# Refining a nanobody against nucleoside 2-deoxyribosyltransferase

The starting design is a nanobody that sits against a helix and a neighboring strand of its target, a nucleoside 2-deoxyribosyltransferase from Bacillaceae. All structures and changes in binding described here come from computation, not measurement.

Target sequence: MHTYDWTLNNRATSLQALEKIGQEELAAVKNSDFIIVILPAGKGSHIELGIAIGLGKKIFLYSPNKEVNNLEATSTFYHLPEVNKCYGEVEDLIETVIALTI

Starting nanobody: QVQLQESGGGLVQSGGSLRLSCAASRNISYFAAIGWYRQAPGNQRELVASIHRDGRTIYVDSVKGRFTISRDIAENTVYLQMNSLNPEDTAVYYCKGLDNENNQATFYWGKGTQVTVSS

In silico complex, binder last:
Amino acid sequence: MHTYDWTLNNRATSLQALEKIGQEELAAVKNSDFIIVILPAGKGSHIELGIAIGLGKKIFLYSPNKEVNNLEATSTFYHLPEVNKCYGEVEDLIETVIALTI
Amino acid sequence: QVQLQESGGGLVQSGGSLRLSCAASRNISYFAAIGWYRQAPGNQRELVASIHRDGRTIYVDSVKGRFTISRDIAENTVYLQMNSLNPEDTAVYYCKGLDNENNQATFYWGKGTQVTVSS
Repeated sequence: MHTYDWTLNNRATSLQALEKIGQEELAAVKNSDFIIVILPAGKGSHIELGIAIGLGKKIFLYSPNKEVNNLEATSTFYHLPEVNKCYGEVEDLIETVIALTI
Repeated sequence: QVQLQESGGGLVQSGGSLRLSCAASRNISYFAAIGWYRQAPGNQRELVASIHRDGRTIYVDSVKGRFTISRDIAENTVYLQMNSLNPEDTAVYYCKGLDNENNQATFYWGKGTQVTVSS
């Protein structure tokens, strides 16, 4: 990410750069065989989760803090059949992805 | 409750062979993947080999060509044939099974079997 001194021209250039980055991120989701979402996650990751669900992608949701089980923190979308919930260590996540995608 | 029981560990000289067995209390096809991990003192536990429900196998690079994972579904047993052993293979070897029933990953571990390779 570049740090710029924002002017009207720089803002327009940065706005155009954001659109291109967004288009590239969307294409990456479309071209992926699977998507991994690591909780807790920000807005972008949740939008990507929604896009992946809509495209029928295989999804791995890593919840080491078990947020998916907390009714105040969970999302209904986490519990769709397309979403494979993973807990434990990162190594456990990697093994699950390998077993279910290849 | 699913149980995994390892056997076949022991002391062997460098260049020797061992075959490890992991007997499962349920049909081995129950697991999406089942395989072997090892842990040497002071190290993190690492994957050695695994076999998937569809028969596909995975090996860590350090054991390729020397170790072979296999299964006997009728016996509910997974094997690790370990050839050309060297002292770096010394570790406790654990059987590990992955169950993904209801889209939720659950892992089962055996208690481990010691493999010691002397110089």

Numbering is sequential along each chain and follows no antibody scheme. The nanobody's third binding loop, CDR3, runs beside the target strand, where its Asn103 and Ala105 form backbone hydrogen bonds with target Lys85. Its Lys96, Leu98 and Phe107 cover Asp92, Glu95 and Thr96 of the target helix, and framework Tyr37 hydrogen-bonds to the same glutamate. In CDR2, His52, Arg56 and Ile58 meet a hydrophobic patch formed by target Ile98, Ala99 and Ile102.

Each variant is built from the best design so far, the parent, and compared with it.

## Histidine at 107

With histidine in place of Phe107, predicted affinity increases. Both rings rest against target Asp92 and Glu95, but histidine adds a hydrogen bond to target Thr96. A polar ring probably suits this polar stretch of helix better. His107 is carried forward.

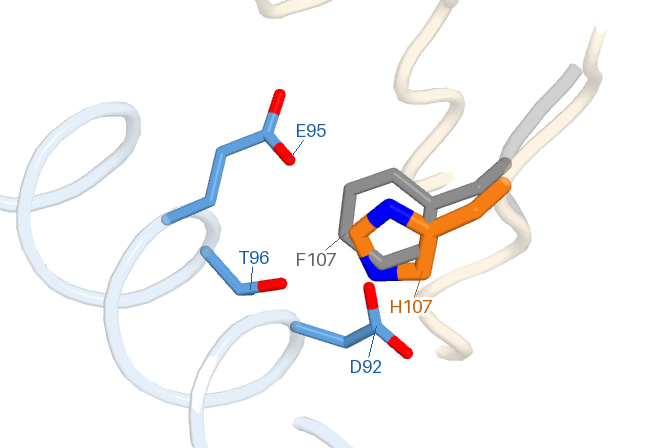
Histidine (orange) in place of Phe107 (gray), with target Asp92, Glu95 and Thr96 (blue). Here and below, any dashes link polar atoms that lie close in one sampled model; a bond that most other predictions lack is treated as absent in the text.

## Leucine at 32, aspartate at 98

Leucine in place of Ala32 and aspartate in place of Leu98 are together predicted to destabilize the complex severely. In the parent, Ala32 of CDR1 grazes target Leu100, and Leu98 lies against target Glu95 and Thr96. The variant cannot be placed reliably. Repulsion from the acidic helix or crowding at position 32 could be responsible.

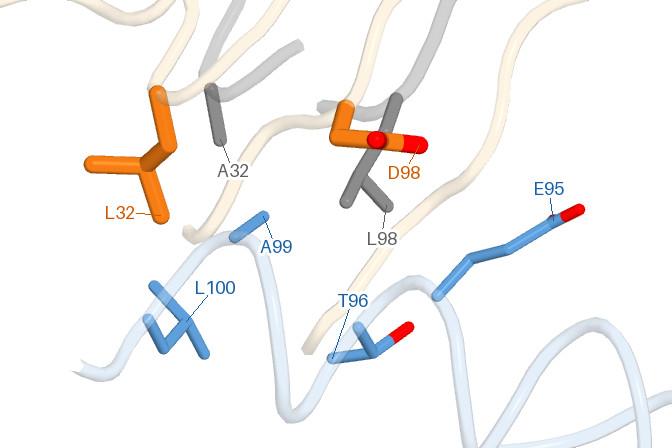
Aspartate in place of Leu98 and leucine in place of Ala32, with target Glu95, Thr96, Ala99 and Leu100.

## Arginine at 96, valine at 98

A variant with arginine in place of Lys96 and valine in place of Leu98 scores far below the parent. Lys96 forms salt bridges with target Asp92 and Glu95, while Leu98 covers target Glu95 and Thr96. Charge and hydrophobicity are preserved, yet no dependable binding mode emerges, suggesting that shape matters at one or both positions.

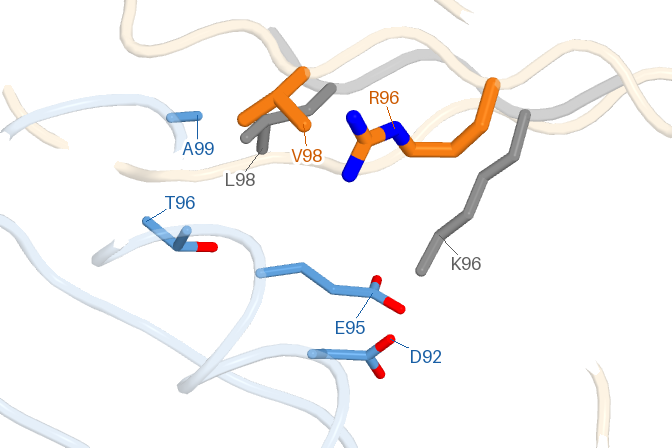
Arginine in place of Lys96 and valine in place of Leu98, with target Asp92, Glu95, Thr96 and Ala99.

## Tyrosine at 52, aspartate at 104

Combining tyrosine in place of His52 with aspartate in place of Gln104 gives a design that outperforms the parent in silico. Position 52 still lies against target Ile98 and Ala99, and position 104 still touches and hydrogen-bonds to target Tyr87. The contacts thus leave the gain unexplained. Both substitutions are kept.

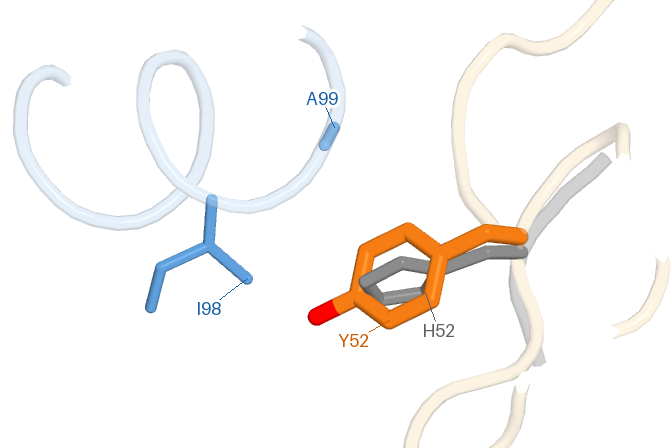
Tyrosine in place of His52, with target Ile98 and Ala99.

## Leucine at 32, aspartate at 52

With leucine in place of Ala32 and aspartate in place of Tyr52, predicted affinity decreases sharply. The nanobody's placement becomes uncertain. Aspartate is probably a poor cover for hydrophobic target Ile98 and Ala99, although leucine may also crowd the spot where Ala32 brushes target Ala99 and Leu100.

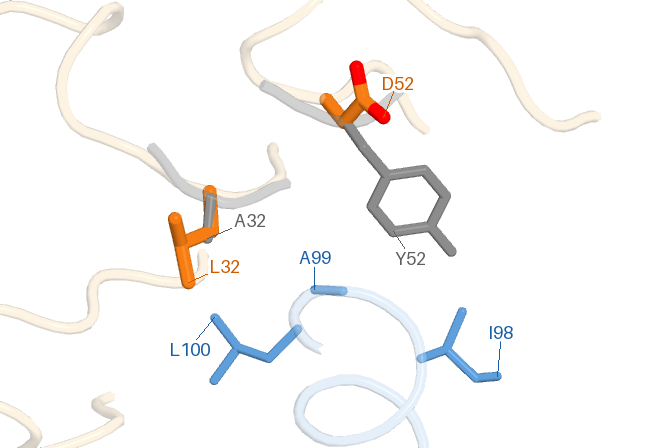
Leucine in place of Ala32 and aspartate in place of Tyr52, with target Ile98, Ala99 and Leu100.

## Valine at 103, lysine at 107

Valine in place of Asn103, paired with lysine in place of His107, is expected to make a much weaker binder. In the parent, Asn103 hydrogen-bonds to the backbone of target Pro81, and His107 to target Thr96 and the Asp92 backbone. Valine lacks a polar group and lysine a ring, so either may contribute, but no trustworthy model of the complex results.

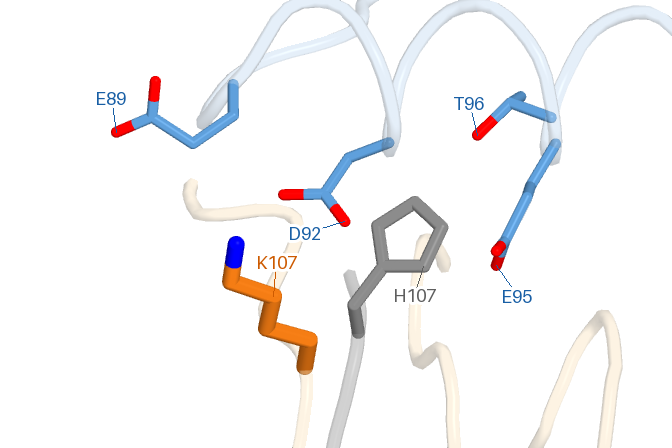
Lysine in place of His107, with target Glu89, Asp92, Glu95 and Thr96.

## Proline at 54

Proline in place of Asp54 is predicted to stabilize the complex. The CDR2 aspartate hardly reaches target Ile102, whereas proline settles against it, and binder Tyr52 now touches it too. A nonpolar ring is plausibly a better neighbor for isoleucine than a charge is. This variant becomes the parent.

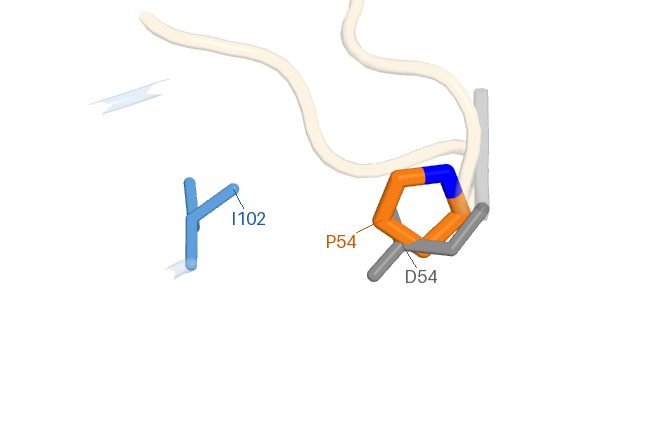
Proline in place of Asp54, with target Ile102.

## Glycine at 96

Glycine in place of Lys96 causes a large decrease in predicted affinity. The salt bridge to target Asp92 disappears, and a new contact between binder Ile58 and target Ile102 does not compensate. The charge pair appears important, though glycine may also loosen the base of CDR3.

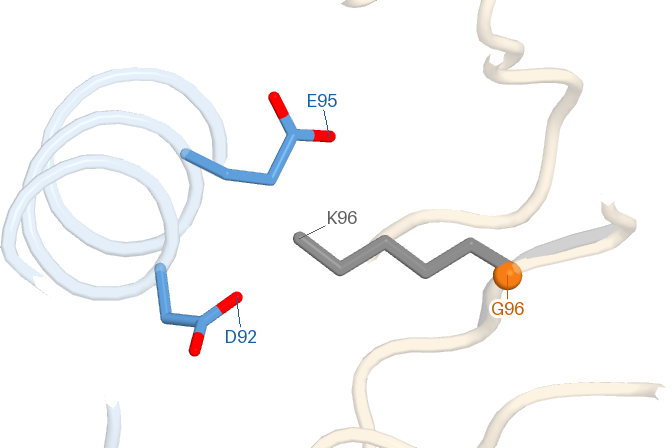
Glycine in place of Lys96, with target Asp92 and Glu95.

## Glycine at 103

With glycine in place of Asn103, the nanobody scores below the parent. Backbone pairing with target Lys85 survives, but the hydrogen bond to the backbone of target Pro81 is lost. The asparagine side chain seems to help anchor the loop.

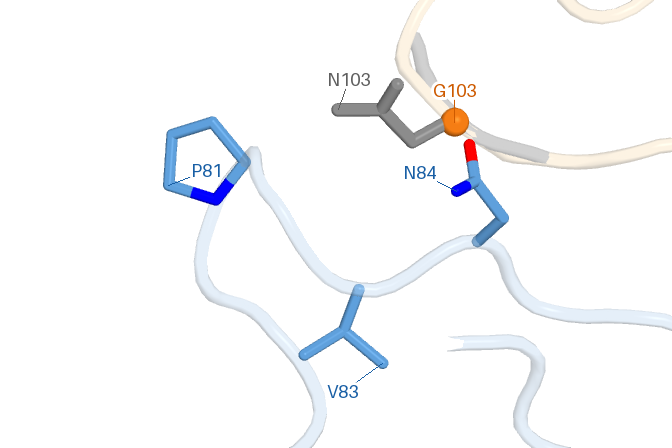
Glycine in place of Asn103, with target Pro81, Val83 and Asn84.

## Isoleucine at 52, glutamine at 107

The variant carrying isoleucine in place of Tyr52 and glutamine in place of His107 underperforms badly in silico. It has no reliable position on the target. The parent's rings cover both the hydrophobic patch and target Asp92, Glu95 and Thr96, and losing either flat surface could be costly.

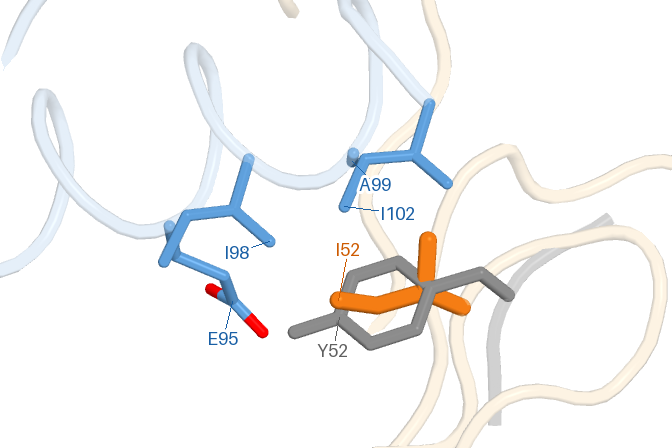
Isoleucine in place of Tyr52, with target Glu95, Ile98, Ala99 and Ile102.

## Tyrosine at 33

Tyrosine in place of Ala33 leaves predicted affinity about the same. Where the CDR1 alanine only skims target Glu95 and Ala99, tyrosine presses on both and hydrogen-bonds to the glutamate. Binder Asp104 also gains a salt bridge to target Lys85. However, binder His107 loses its hydrogen bonds and its contact with target Glu95, which may cancel the gains. The parent is retained.

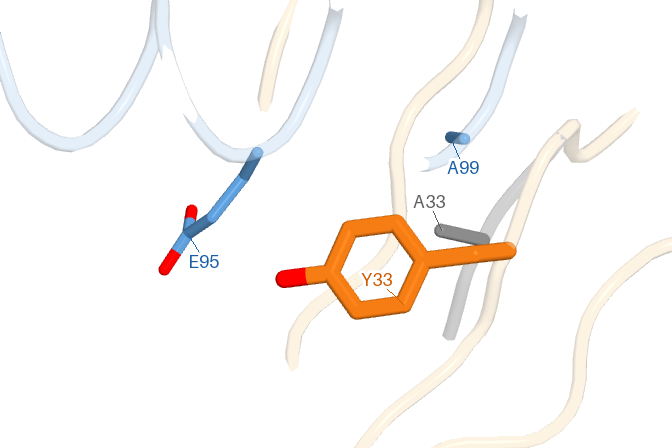
Tyrosine in place of Ala33, with target Glu95 and Ala99.

## Histidine at 52, asparagine at 107

Histidine in place of Tyr52 and asparagine in place of His107 are predicted to destabilize the complex greatly. No well-defined arrangement remains. His52 lay against target Ile98 and Ala99 in earlier parents, so suspicion falls on the loss of the ring beside target Asp92 and Glu95, but the effects are not separated.

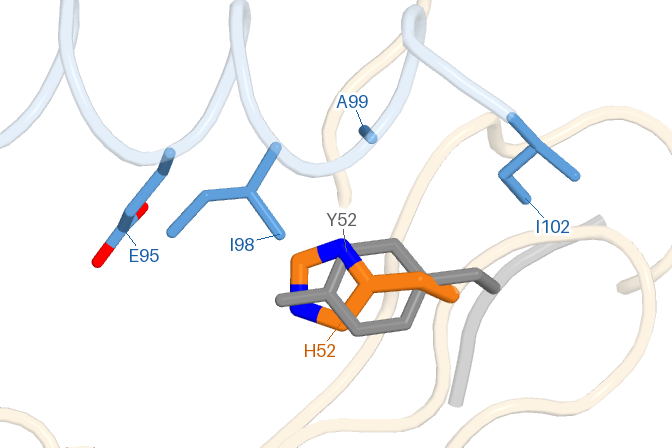
Histidine in place of Tyr52, with target Glu95, Ile98, Ala99 and Ile102.

## Glutamine at 52, phenylalanine at 58

With glutamine in place of Tyr52 and phenylalanine in place of Ile58, the design scores far below the parent. Tyrosine spans target Ile98, Ala99 and Ile102, whereas glutamine reaches only Ala99. Phenylalanine finds no lasting contact where Ile58 lightly touched the patch. Reduced hydrophobic coverage is a likely cause.

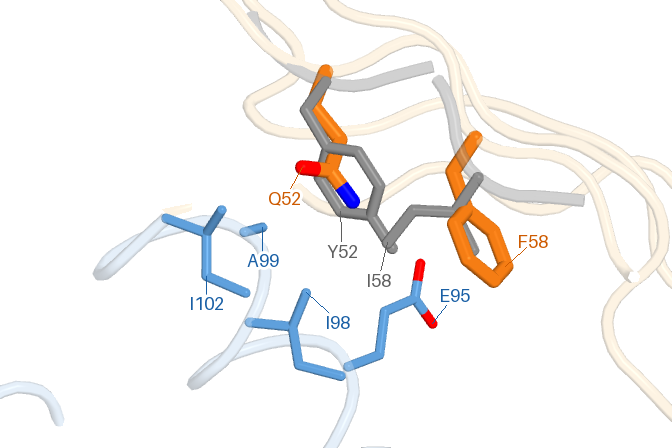
Glutamine in place of Tyr52 and phenylalanine in place of Ile58, with target Glu95, Ile98, Ala99 and Ile102.

## Tyrosine at 103

Tyrosine in place of Asn103 is expected to give a weaker binder. The ring leans on target Pro81 and Asn84, and pairing with target Lys85 persists. As with glycine, though, the hydrogen bond to the Pro81 backbone is gone, and added packing apparently cannot replace it.

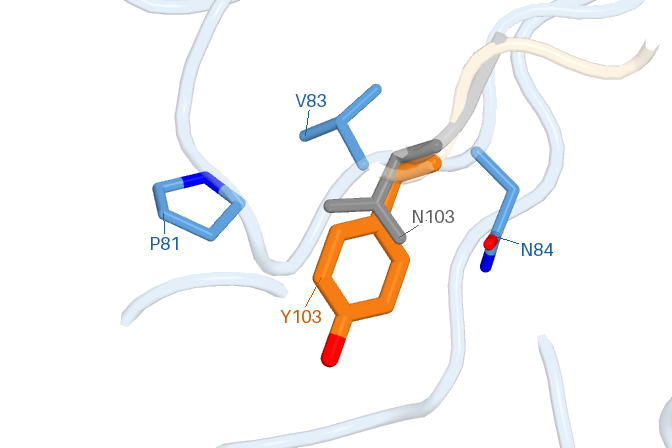
Tyrosine in place of Asn103, with target Pro81, Val83 and Asn84.

## Proline at 32, serine at 33

With proline in place of Ala32 and serine in place of Ala33, predicted affinity increases. Marginal CDR1 contacts become definite: proline rests on target Leu100 and serine hydrogen-bonds to target Glu95, although binder Asn100 loses touch with that leucine. Each compact side chain matches its partner's polarity, and either may account for the gain. Both pass into the parent.

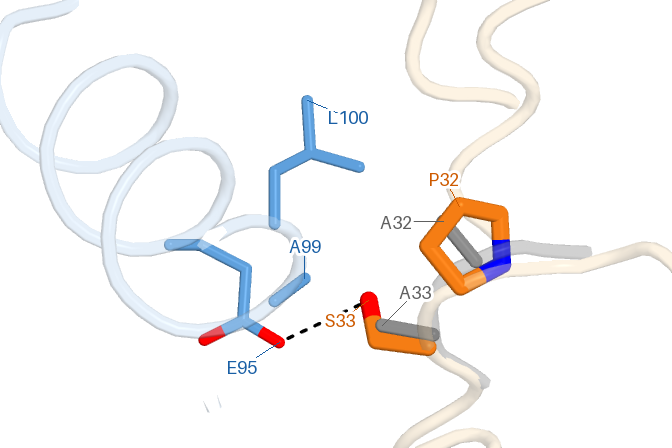
Proline in place of Ala32 and serine in place of Ala33, with target Glu95, Ala99 and Leu100.

## Arginine at 58

Arginine in place of Ile58 scores about level with the parent. The isoleucine now has no persistent target contact, while arginine forms a salt bridge with target Glu95 and touches target Ile98. The cost of ordering and desolvating a long charged side chain may offset these additions. Ile58 stays.

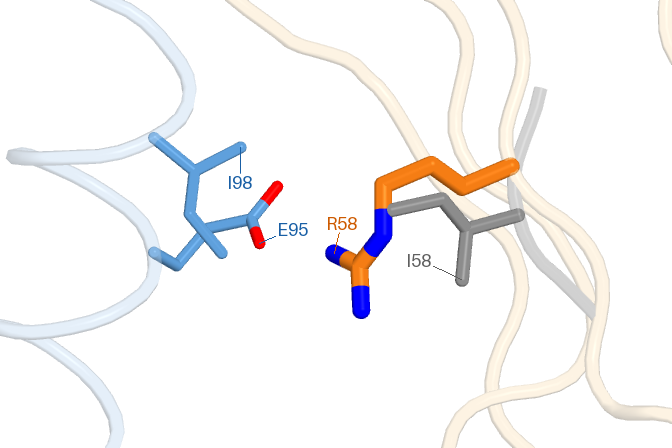
Arginine in place of Ile58, with target Glu95 and Ile98.

## Alanine at 53, arginine at 58

Alanine in place of Arg53, together with arginine in place of Ile58, makes little difference to predicted affinity. Position 53 engages the target in neither form. Arg58 again pairs with target Glu95, and binder Ser50 gains a hydrogen bond to it, so further partners for this glutamate seem to add little. Neither substitution is kept.

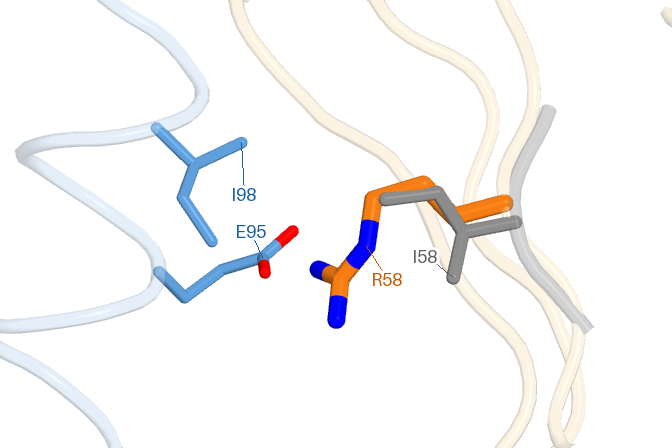
Arginine in place of Ile58, with target Glu95 and Ile98.

## Glutamate at 56, serine at 104

A variant with glutamate in place of Arg56 and serine in place of Asp104 roughly matches the parent in silico. Position 56 touches target Ile102 with either charge. Serine keeps the hydrogen bond to target Tyr87 but not the packing, and binder Asn103 loses its bond to target Pro81. The contacts do not explain why these losses are tolerated. The parent stands.

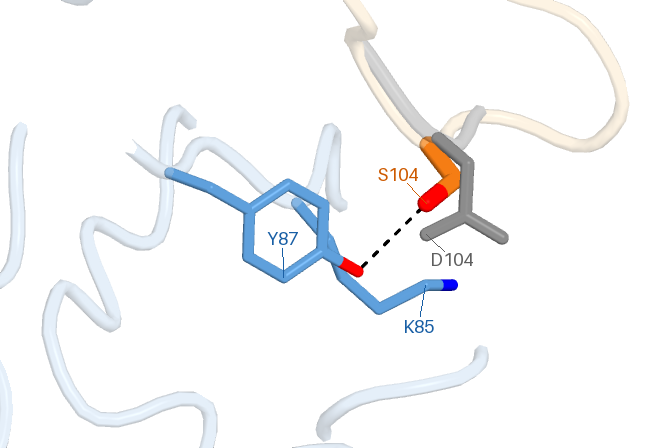
Serine in place of Asp104, with target Lys85 and Tyr87.

## Phenylalanine at 100

Phenylalanine in place of Asn100 is predicted to destabilize the complex. This CDR3 position trades a hydrogen bond to target Asn84 for packing against target Asn84 and Leu100, while binder Ala105 loses contact with target Cys86. The bulky ring may disturb the loop's fit along the strand, and it is not kept.

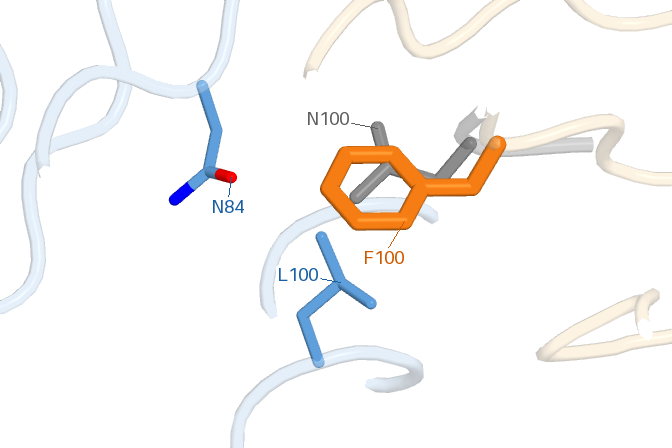
Phenylalanine in place of Asn100, with target Asn84 and Leu100.

## The resulting design and what the target favors

The best design carries Pro32, Ser33, Tyr52, Pro54, Asp104 and His107. It is expected to be a much stronger binder than the starting nanobody, and its interface is modelled with confidence.

Final nanobody: QVQLQESGGGLVQSGGSLRLSCAASRNISYFPSIGWYRQAPGNQRELVASIYRPGRTIYVDSVKGRFTISRDIAENTVYLQMNSLNPEDTAVYYCKGLDNENNDATHYWGKGTQVTVSS

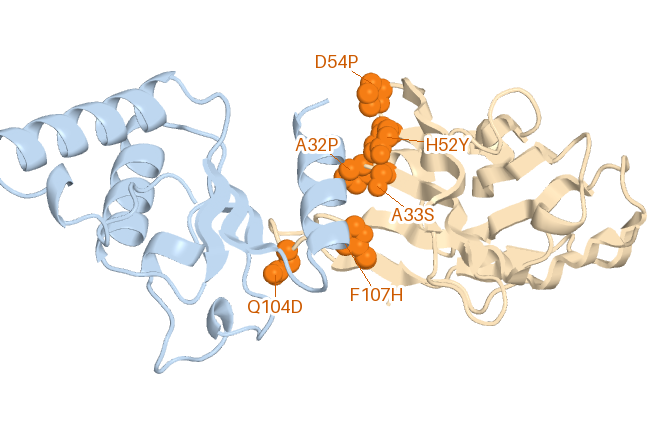
The final complex, with the target pale blue, the nanobody pale orange and side chains that differ from the start as orange spheres.

Along the acidic part of the target helix, the predictions favor lysine at binder position 96 to pair with target Asp92, with histidine at 107 and leucine at 98 against target Thr96. Over the hydrophobic patch they favor an aromatic ring at 52, whose tyrosine also hydrogen-bonds to target Glu95 in the final model, and proline at 54 against target Ile102. In CDR1, compact Pro32 and Ser33 are favored as a pair.

Along the target strand, they favor backbone pairing from binder positions 103 and 105, with small hydrogen-bonding side chains at 100, 103 and 104. Positions 53, 56 and 58 appear more permissive.

The predictions argue most directly against removing the lysine at 96, putting aromatic rings at 100 or 103, or putting glycine at 103. On evidence from paired substitutions only, they also disfavor aspartate or valine at 98, leucine at 32, and loss of the rings at 52 and 107.